# Fitting a minibinder to a DUF5004 domain-containing protein

The surface this binder covers on its target, a DUF5004 domain-containing protein, is a patch of loops and adjoining strands, rich in acidic side chains with hydrophobic ones among them. The binder has 64 residues in three helices.

Target sequence: MKKKLLLSVSALLLLFLGYSCSDDDYLSERDIQQMIDNSLNGQWQIVPVEIAGRDWEVFENEFESYHWVTVELPELTDYIFDEGLVHAYYKFDNNAKTGLPYVKTTVGNDGIPYTETYSCDFVLGNPSTATFHLEASDAGLYDGNPPAASFQIILIW

Starting binder sequence: SKEKMRKEAVRSAFRLANQLKAQGNLKLLEKAEKLIRELYKAEEKDIPKLASKVEKLVEKVRSQ

The two are predicted to dock like this:
Amino acid sequence: MKKKLLLSVSALLLLFLGYSCSDDDYLSERDIQQMIDNSLNGQWQIVPVEIAGRDWEVFENEFESYHWVTVELPELTDYIFDEGLVHAYYKFDNNAKTGLPYVKTTVGNDGIPYTETYSCDFVLGNPSTATFHLEASDAGLYDGNPPAASFQIILIW
Amino acid sequence: SKEKMRKEAVRSAFRLANQLKAQGNLKLLEKAEKLIRELYKAEEKDIPKLASKVEKLVEKVRSQ
Repeated sequence: MKKKLLLSVSALLLLFLGYSCSDDDYLSERDIQQMIDNSLNGQWQIVPVEIAGRDWEVFENEFESYHWVTVELPELTDYIFDEGLVHAYYKFDNNAKTGLPYVKTTVGNDGIPYTETYSCDFVLGNPSTATFHLEASDAGLYDGNPPAASFQIILIW
Repeated sequence: SKEKMRKEAVRSAFRLANQLKAQGNLKLLEKAEKLIRELYKAEEKDIPKLASKVEKLVEKVRSQ
């Protein structure tokens, strides 16, 4: 009686262990918690970009003129581009920034207003890139180097 | 320098063209655009005359 019951219980335990091993959910509570923690910890990234005056390149023709700089942005993945957010700021200083495009109005020596615009384009690639533009509405270019500029790229996913 | 004068005249002509476009003054806009093209092509000796034409066109528009 007891010997036959022990063999029966052992066989049931072996079958139960077999079902547990073959039916085990690969996602444990630790795995779920790690997925939550990784999601919370990987929600954004800041990429500072410093452009020296000498780094600005020139484009000029009869219709438009501007300064530009392209930087590599390997942090910008297909996932962030398609499912997340990428945006750029112009930094006035450590305590003040504005989202691009940043448009400022001034007045020419002829008394006619014009604008200067900072903007940024993002392009997927290997690596992805960010291209900053500085463009005056009067097709003006700086005589010599433009001012150095500080930008901040934010990536959210 | 003459190149600085060219640069300033081109900028002034673009500012004027943008204002004329906003005002819908297509006749004077065509004149401003022509001056821009002439300034890009001009030899240094001709720049002062073209710059003067831009200044006169600015004054004409301001007096209206």

All structures and binding outcomes here are computed, so experiments might show something different. Each candidate mutates the template, meaning the best binder so far, and is compared with it.

## Candidate 1

Binder Arg15 forms salt bridges with target Asp110 and Asp138, and binder Asn18 hydrogen-bonds to the backbone of target Ser137. Would Arg15Leu with Asn18Gln make predicted binding worse or better?

Result: Far worse. The binder cannot be reliably placed. Losing the salt bridges may contribute, but either mutation could be responsible.

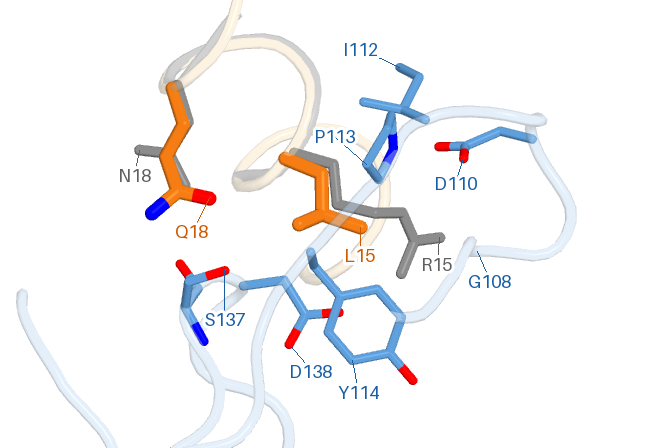
Arg15Leu and Asn18Gln overlaid on the template's pose, with old side chains gray, new ones orange and target residues, including Asp110, Ser137 and Asp138, blue. The close-ups each come from a single predicted structure, whose polar contacts are dashed; only those that persist from model to model count as bonds in the text.

## Candidate 2

Asn18Gln alone lengthens the side chain that bonds to target Ser137. Is it a predicted help, a hindrance, or neither?

Result: A major hindrance. No convincing bound arrangement emerges. Glutamine keeps the amide, so asparagine's shorter reach probably matters.

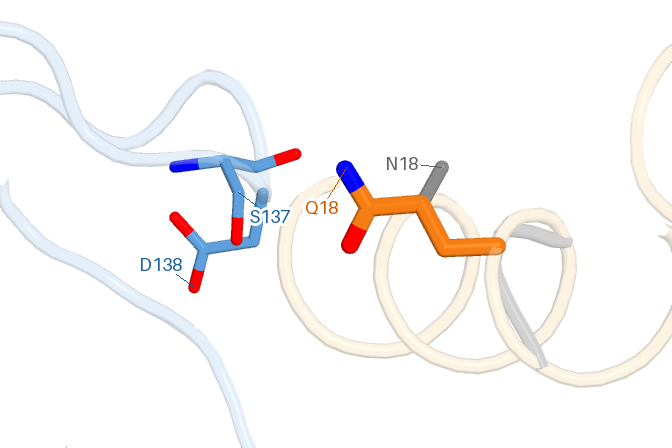
Asn18Gln overlaid on the template's pose, beside target Ser137 and Asp138.

## Candidate 3

Binder Phe14 rests against target Asp138 and Ala139, while binder Gln19 grazes target Ile112. Is predicted binding better after Phe14Ile and Gln19Val, or not?

Result: No, it's worse. Ile14 loses target Ala139, and Val19 remains marginal. Binder Lys7 gains a salt bridge to target Glu60, but binder Arg15 leaves target Gly108. Thinner packing may explain the decline.

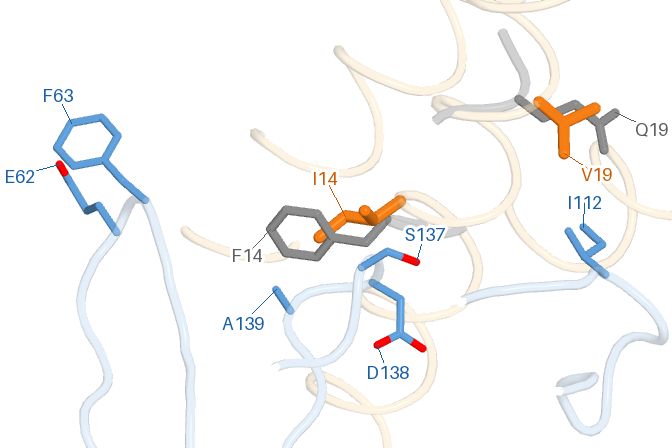
Phe14Ile and Gln19Val near target Ile112, Asp138 and Ala139.

## Candidate 4

Binder Arg11 hydrogen-bonds to target Tyr114 and pairs with target Asp138, while binder Arg62 skims target Asp110. Would Arg11Lys with Arg62Val weaken or strengthen modelled binding?

Result: Weaken it greatly, leaving the binder's position uncertain. Lysine keeps the charge but may be unable to replace arginine's broad hydrogen-bonding tip, although Arg62Val could share the blame.

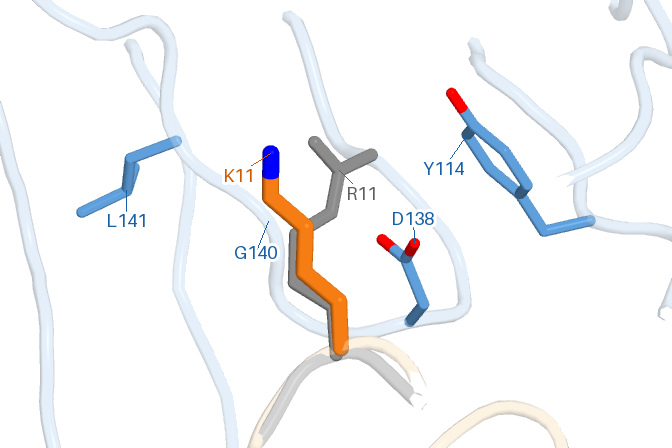
Arg11Lys overlaid on the template's pose, near target Tyr114, Asp138 and Gly140.

## Candidate 5

Gln19Tyr puts an aromatic ring where glutamine only brushes target Ile112. What is the computed verdict: help, hindrance, or neither?

Result: A help, and Gln19Tyr enters the template. Tyrosine also makes only glancing contact there, so the contacts do not explain the gain.

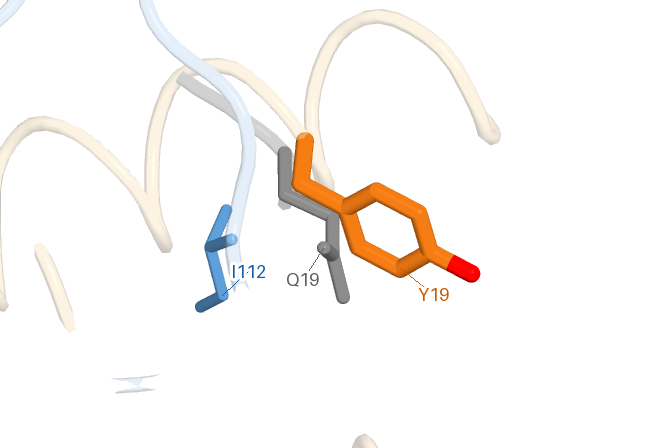
Gln19Tyr beside target Ile112.

## Candidate 6

Phe14Ile alone removes the ring lying against target Asp138 and Ala139. Is binding expected to improve, or not?

Result: Not better; about the same, and the template keeps Phe14. Isoleucine retains only target Asp138, suggesting that the Ala139 contact is dispensable.

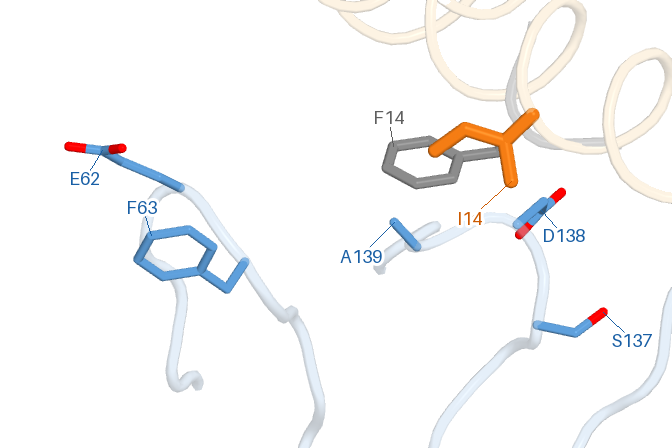
Phe14Ile near target Phe63, Asp138 and Ala139.

## Candidate 7

Binder Ile36, in the second helix, makes no lasting contact with the target. Would Ile36Val make predicted binding worse or better?

Result: Worse. Valine does not engage the target either, so the contacts offer no explanation.

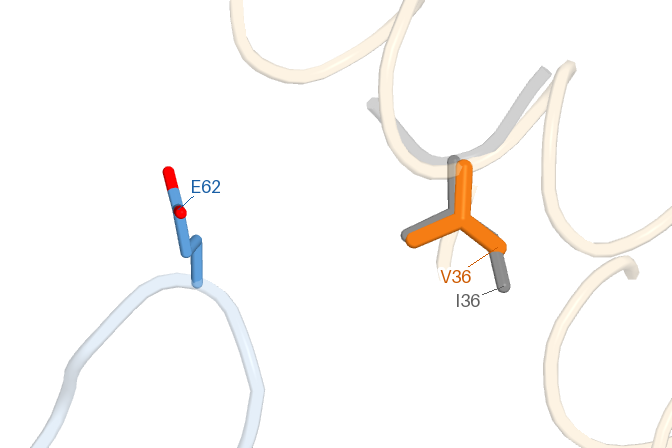
Ile36Val with target Glu62.

## Candidate 8

Binder Val58, in the third helix, leans on target Ile112. Is Val58Glu a help, a hindrance, or neither for modelled binding?

Result: A severe hindrance. The prediction settles on no dependable complex, probably because a carboxylate suits neither the hydrophobic isoleucine nor the nearby acidic target Asp110.

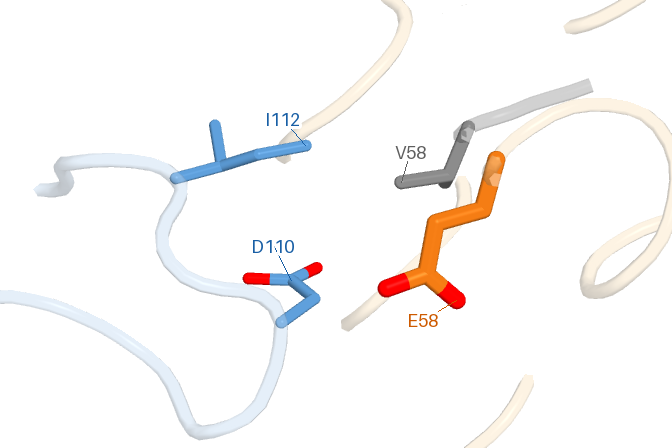
Val58Glu near target Asp110 and Ile112.

## Candidate 9

Binder Leu26 and Glu55, in the second and third helices, do not consistently reach the target. Is predicted binding better after Leu26Lys and Glu55Asp?

Result: No, it's far worse. Neither replacement engages the target, leaving the cause unclear. Losing a hydrophobic side chain or adding aspartate, a poor helix former, might unsettle the fold.

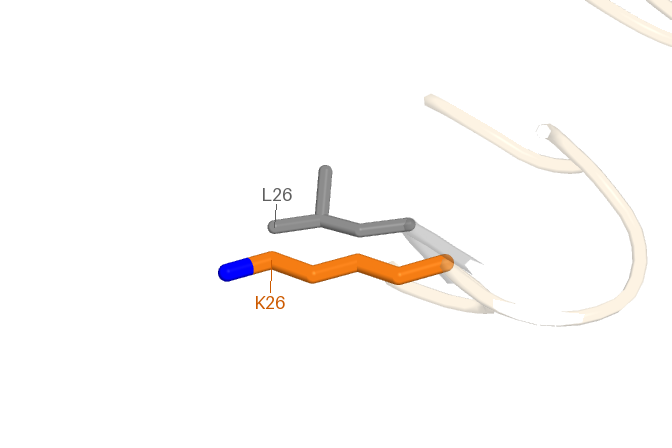
Leu26Lys, with no target residue close enough to draw.

## Candidate 10

Binder Arg15 bridges target Asp110 and Asp138, and both it and binder Val58 touch target Ile112. Would Arg15Tyr with Val58Lys worsen or improve computed binding?

Result: Worsen it sharply, with no trustworthy placement. Tyrosine cannot form salt bridges, and lysine brings charge to a hydrophobic contact; either might suffice.

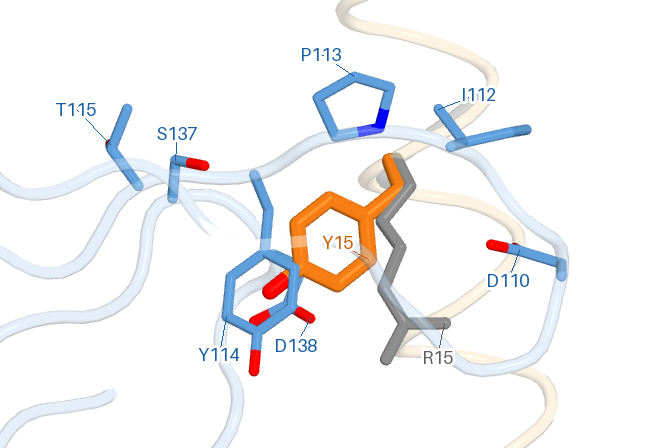
Arg15Tyr overlaid on the template's pose, near target Asp110, Ile112 and Asp138.

## Candidate 11

Asn18Ile replaces the amide that bonds to the backbone of target Ser137. Is it predicted to help, hinder, or do neither?

Result: It hinders greatly, and the binding geometry is unresolved. Isoleucine's side chain cannot hydrogen-bond. Taken with Asn18Gln, this suggests that both polarity and length matter.

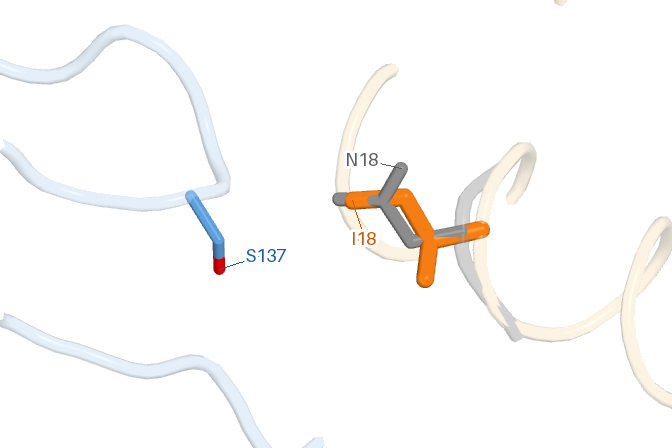
Asn18Ile beside target Ser137.

## Candidate 12

Phe14Arg introduces positive charge where the ring meets target Asp138 and Ala139. Is modelled binding better, or not?

Result: No, it's much worse. Arginine keeps both contacts, it and binder Tyr40 hydrogen-bond to the backbone of target Glu62, and binder Lys7 pairs with target Glu60. These gains leave the drop unexplained, though partly burying a charge may be costly.

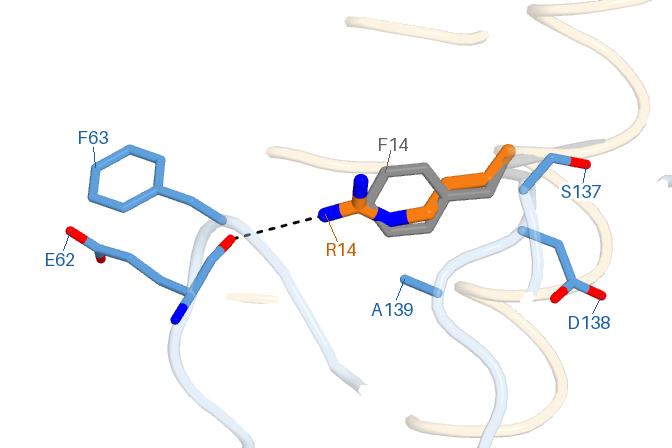
Phe14Arg near target Glu62, Asp138 and Ala139.

## Candidate 13

Binder Ser12 hydrogen-bonds to target Asp110, and binder Phe14 covers target Asp138 and Ala139. Would Ser12Tyr with Phe14Tyr make predicted binding worse or better?

Result: Far worse. The binder finds no clear seat. Bulk at position 12 or a hydroxyl at 14 could disrupt the fit.

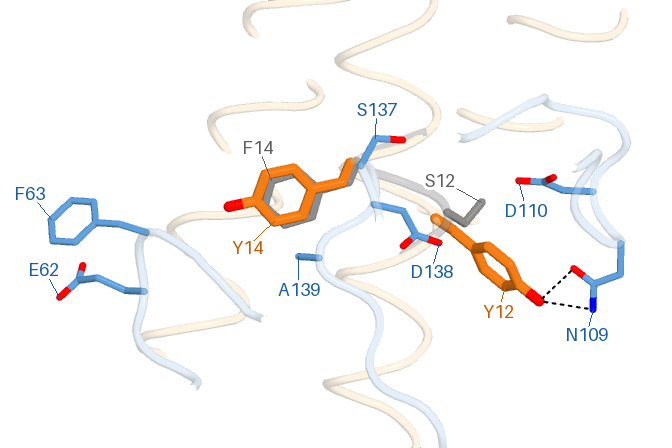
Ser12Tyr and Phe14Tyr near target Asp110, Asp138 and Ala139.

## Candidate 14

Binder Tyr40, in the second helix, lies against target Glu62, while binder Arg62 just reaches target Asp110. Are Tyr40Ile and Arg62Lys together a predicted help, a hindrance, or neither?

Result: A hindrance. Ile40 still touches target Glu62, and the new lysine hydrogen-bonds to the backbone of target Asp110, so the contacts reveal no obvious cause.

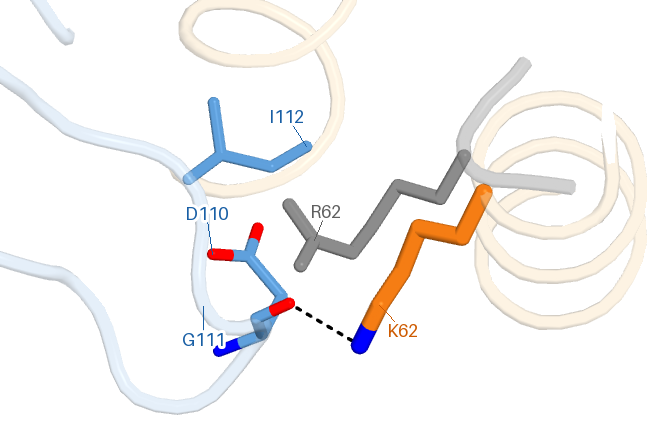
Arg62Lys near target Asp110, Gly111 and Ile112.

## Candidate 15

Phe14Ile and Tyr40Lys replace two rings, the first against target Asp138 and Ala139, the second against target Glu62. Is computed binding better afterward?

Result: Better, yes, and both join the template. Ile14 touches target Asp138, and Lys40 hydrogen-bonds to the backbone of target Glu62. Since Phe14Ile alone changes little, the gain probably needs the lysine, whose flexible, positive side chain should suit this acidic loop.

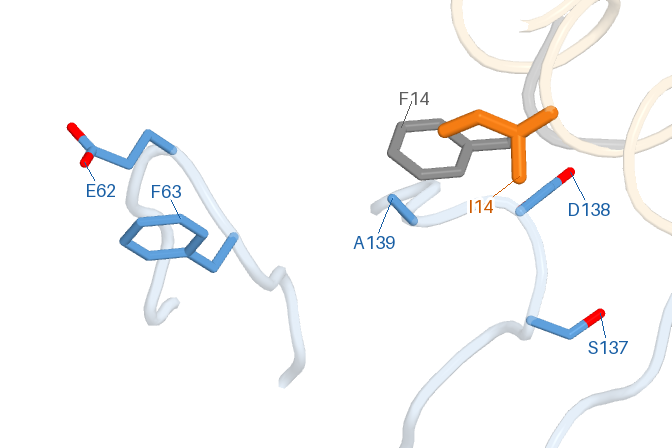
Phe14Ile near target Glu62, Phe63 and Asp138.

## Candidate 16

Binder Arg62 now touches target Gly111 and hydrogen-bonds to its backbone. Would Arg62Pro make modelled binding worse or better?

Result: Neither, really, and the template keeps arginine. Proline gives up those contacts, suggesting that they matter little. Its helix-breaking tendency may be tolerable so near the chain's end.

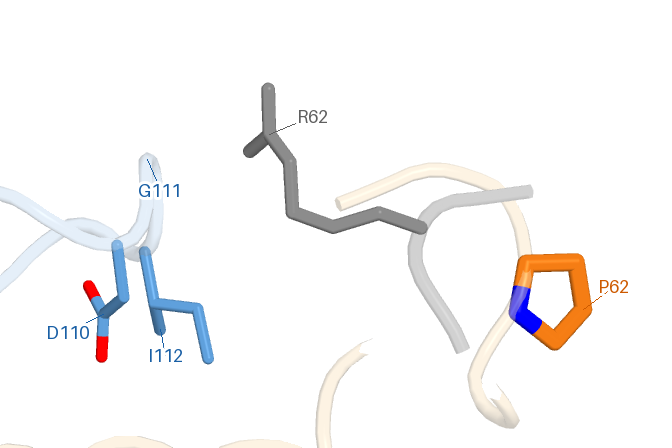
Arg62Pro near target Asp110, Gly111 and Ile112.

## Candidate 17

Binder Ile36 still lacks a persistent partner on the target. On this template, is Ile36Val a predicted help, a hindrance, or neither?

Result: A help, and it is carried forward. Binder Val36, Ile14 and Glu33 all gain contact with target Phe63, while binder Lys7 replaces Lys4 in pairing with target Asp143. The same mutation hurts in candidate 7, so the smaller side chain may allow a closer fit only alongside Ile14, Lys40 or both.

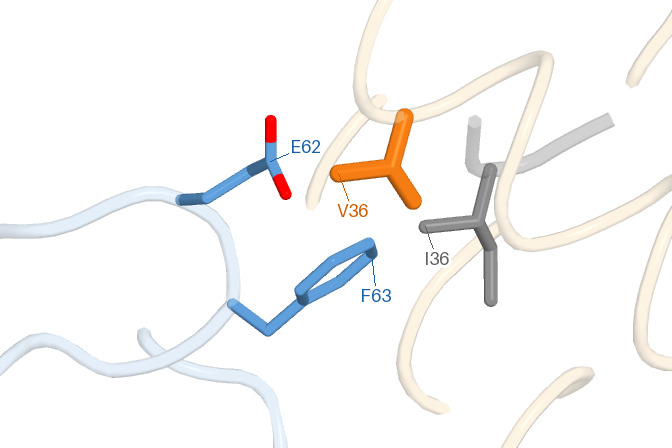
Ile36Val near target Glu62 and Phe63.

## Candidate 18

Ser12His swaps the small hydrogen-bonding partner of target Asp110 for a ring. Is predicted binding better, or not?

Result: No, it's far worse. Histidine touches that aspartate without the hydrogen bond. Binder His12, Glu8 and Arg15 all bond to target Asn109, and Arg15 loses target Gly108. The bulk may distort the fit around this loop.

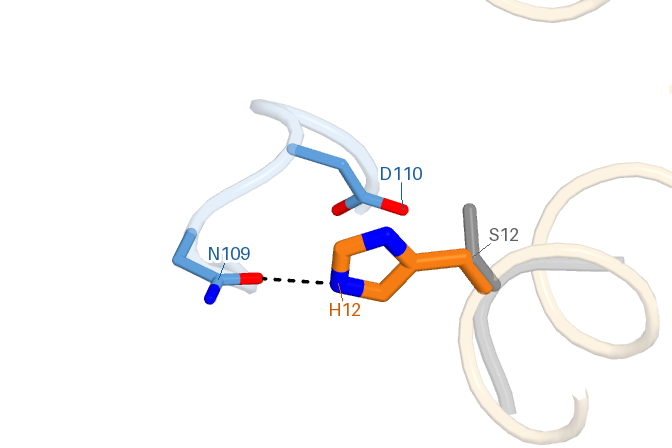
Ser12His near target Asn109 and Asp110.

## Candidate 19

Binder Ile14 contacts target Phe63 and Asp138, and binder Asn18 bonds to target Ser137. Would Ile14Tyr with Asn18His make computed binding worse or better?

Result: Much worse. His18 keeps the backbone bond, but Tyr14 trades target Phe63 for Ala139. Binder Glu33 and Val36 also lose target Phe63, and binder Lys7 loses its salt bridge, though binder Arg15 gains a bond to target Asn109. The broken packing is a plausible cause, and either mutation could trigger it.

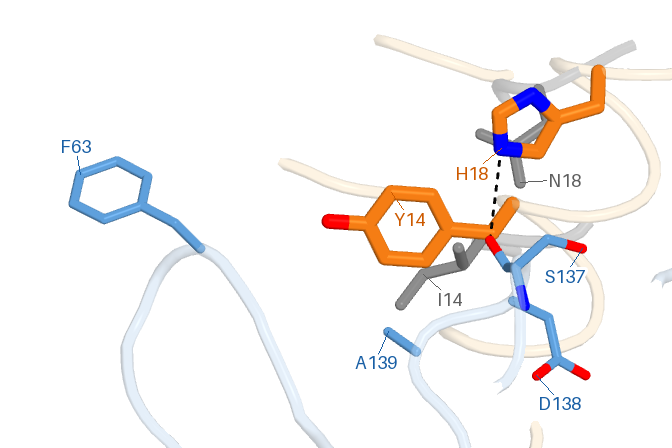
Ile14Tyr and Asn18His near target Phe63, Ser137, Asp138 and Ala139.

## What does this target want from a binder?

Candidate 17 is the best overall. It carries Phe14Ile, Gln19Tyr, Ile36Val and Tyr40Lys, has a confidently modelled interface, and is predicted to bind far better than the start.

Final binder sequence: SKEKMRKEAVRSAIRLANYLKAQGNLKLLEKAEKLVRELKKAEEKDIPKLASKVEKLVEKVRSQ

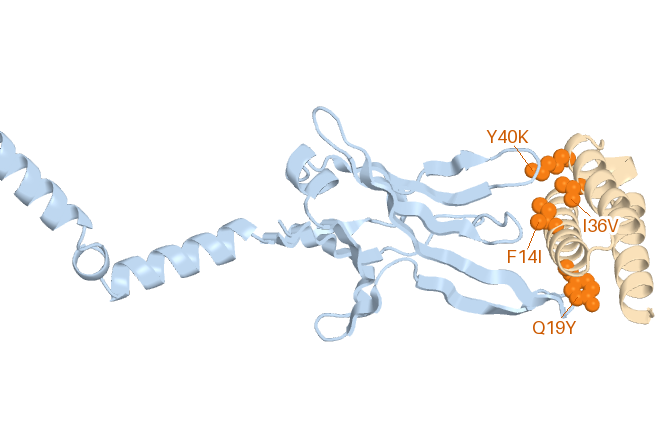
The final complex, with the target pale blue, the binder pale orange and side chains that differ from the start as orange spheres.

On the binder's first helix, the predictions favor arginines at 11 and 15 to pair with the target's aspartates, a small serine at 12 for target Asp110, and asparagine at 18 for the backbone of target Ser137. They also prefer tyrosine to glutamine at 19, for unclear reasons.

Around this polar center, they favor hydrophobic side chains: binder Leu16 and Val58 against target Ile112, and binder Ile14 and Val36 against target Phe63. Binder Lys40 reaches the backbone of target Asn61 and Glu62, and Val36 helps only in the template holding Ile14 and Lys40.

The predictions argue against charge at binder positions 14 and 58, bulk at 12, and even a conservative replacement at 18. Extra hydrogen bonds alone do not ensure better predicted binding.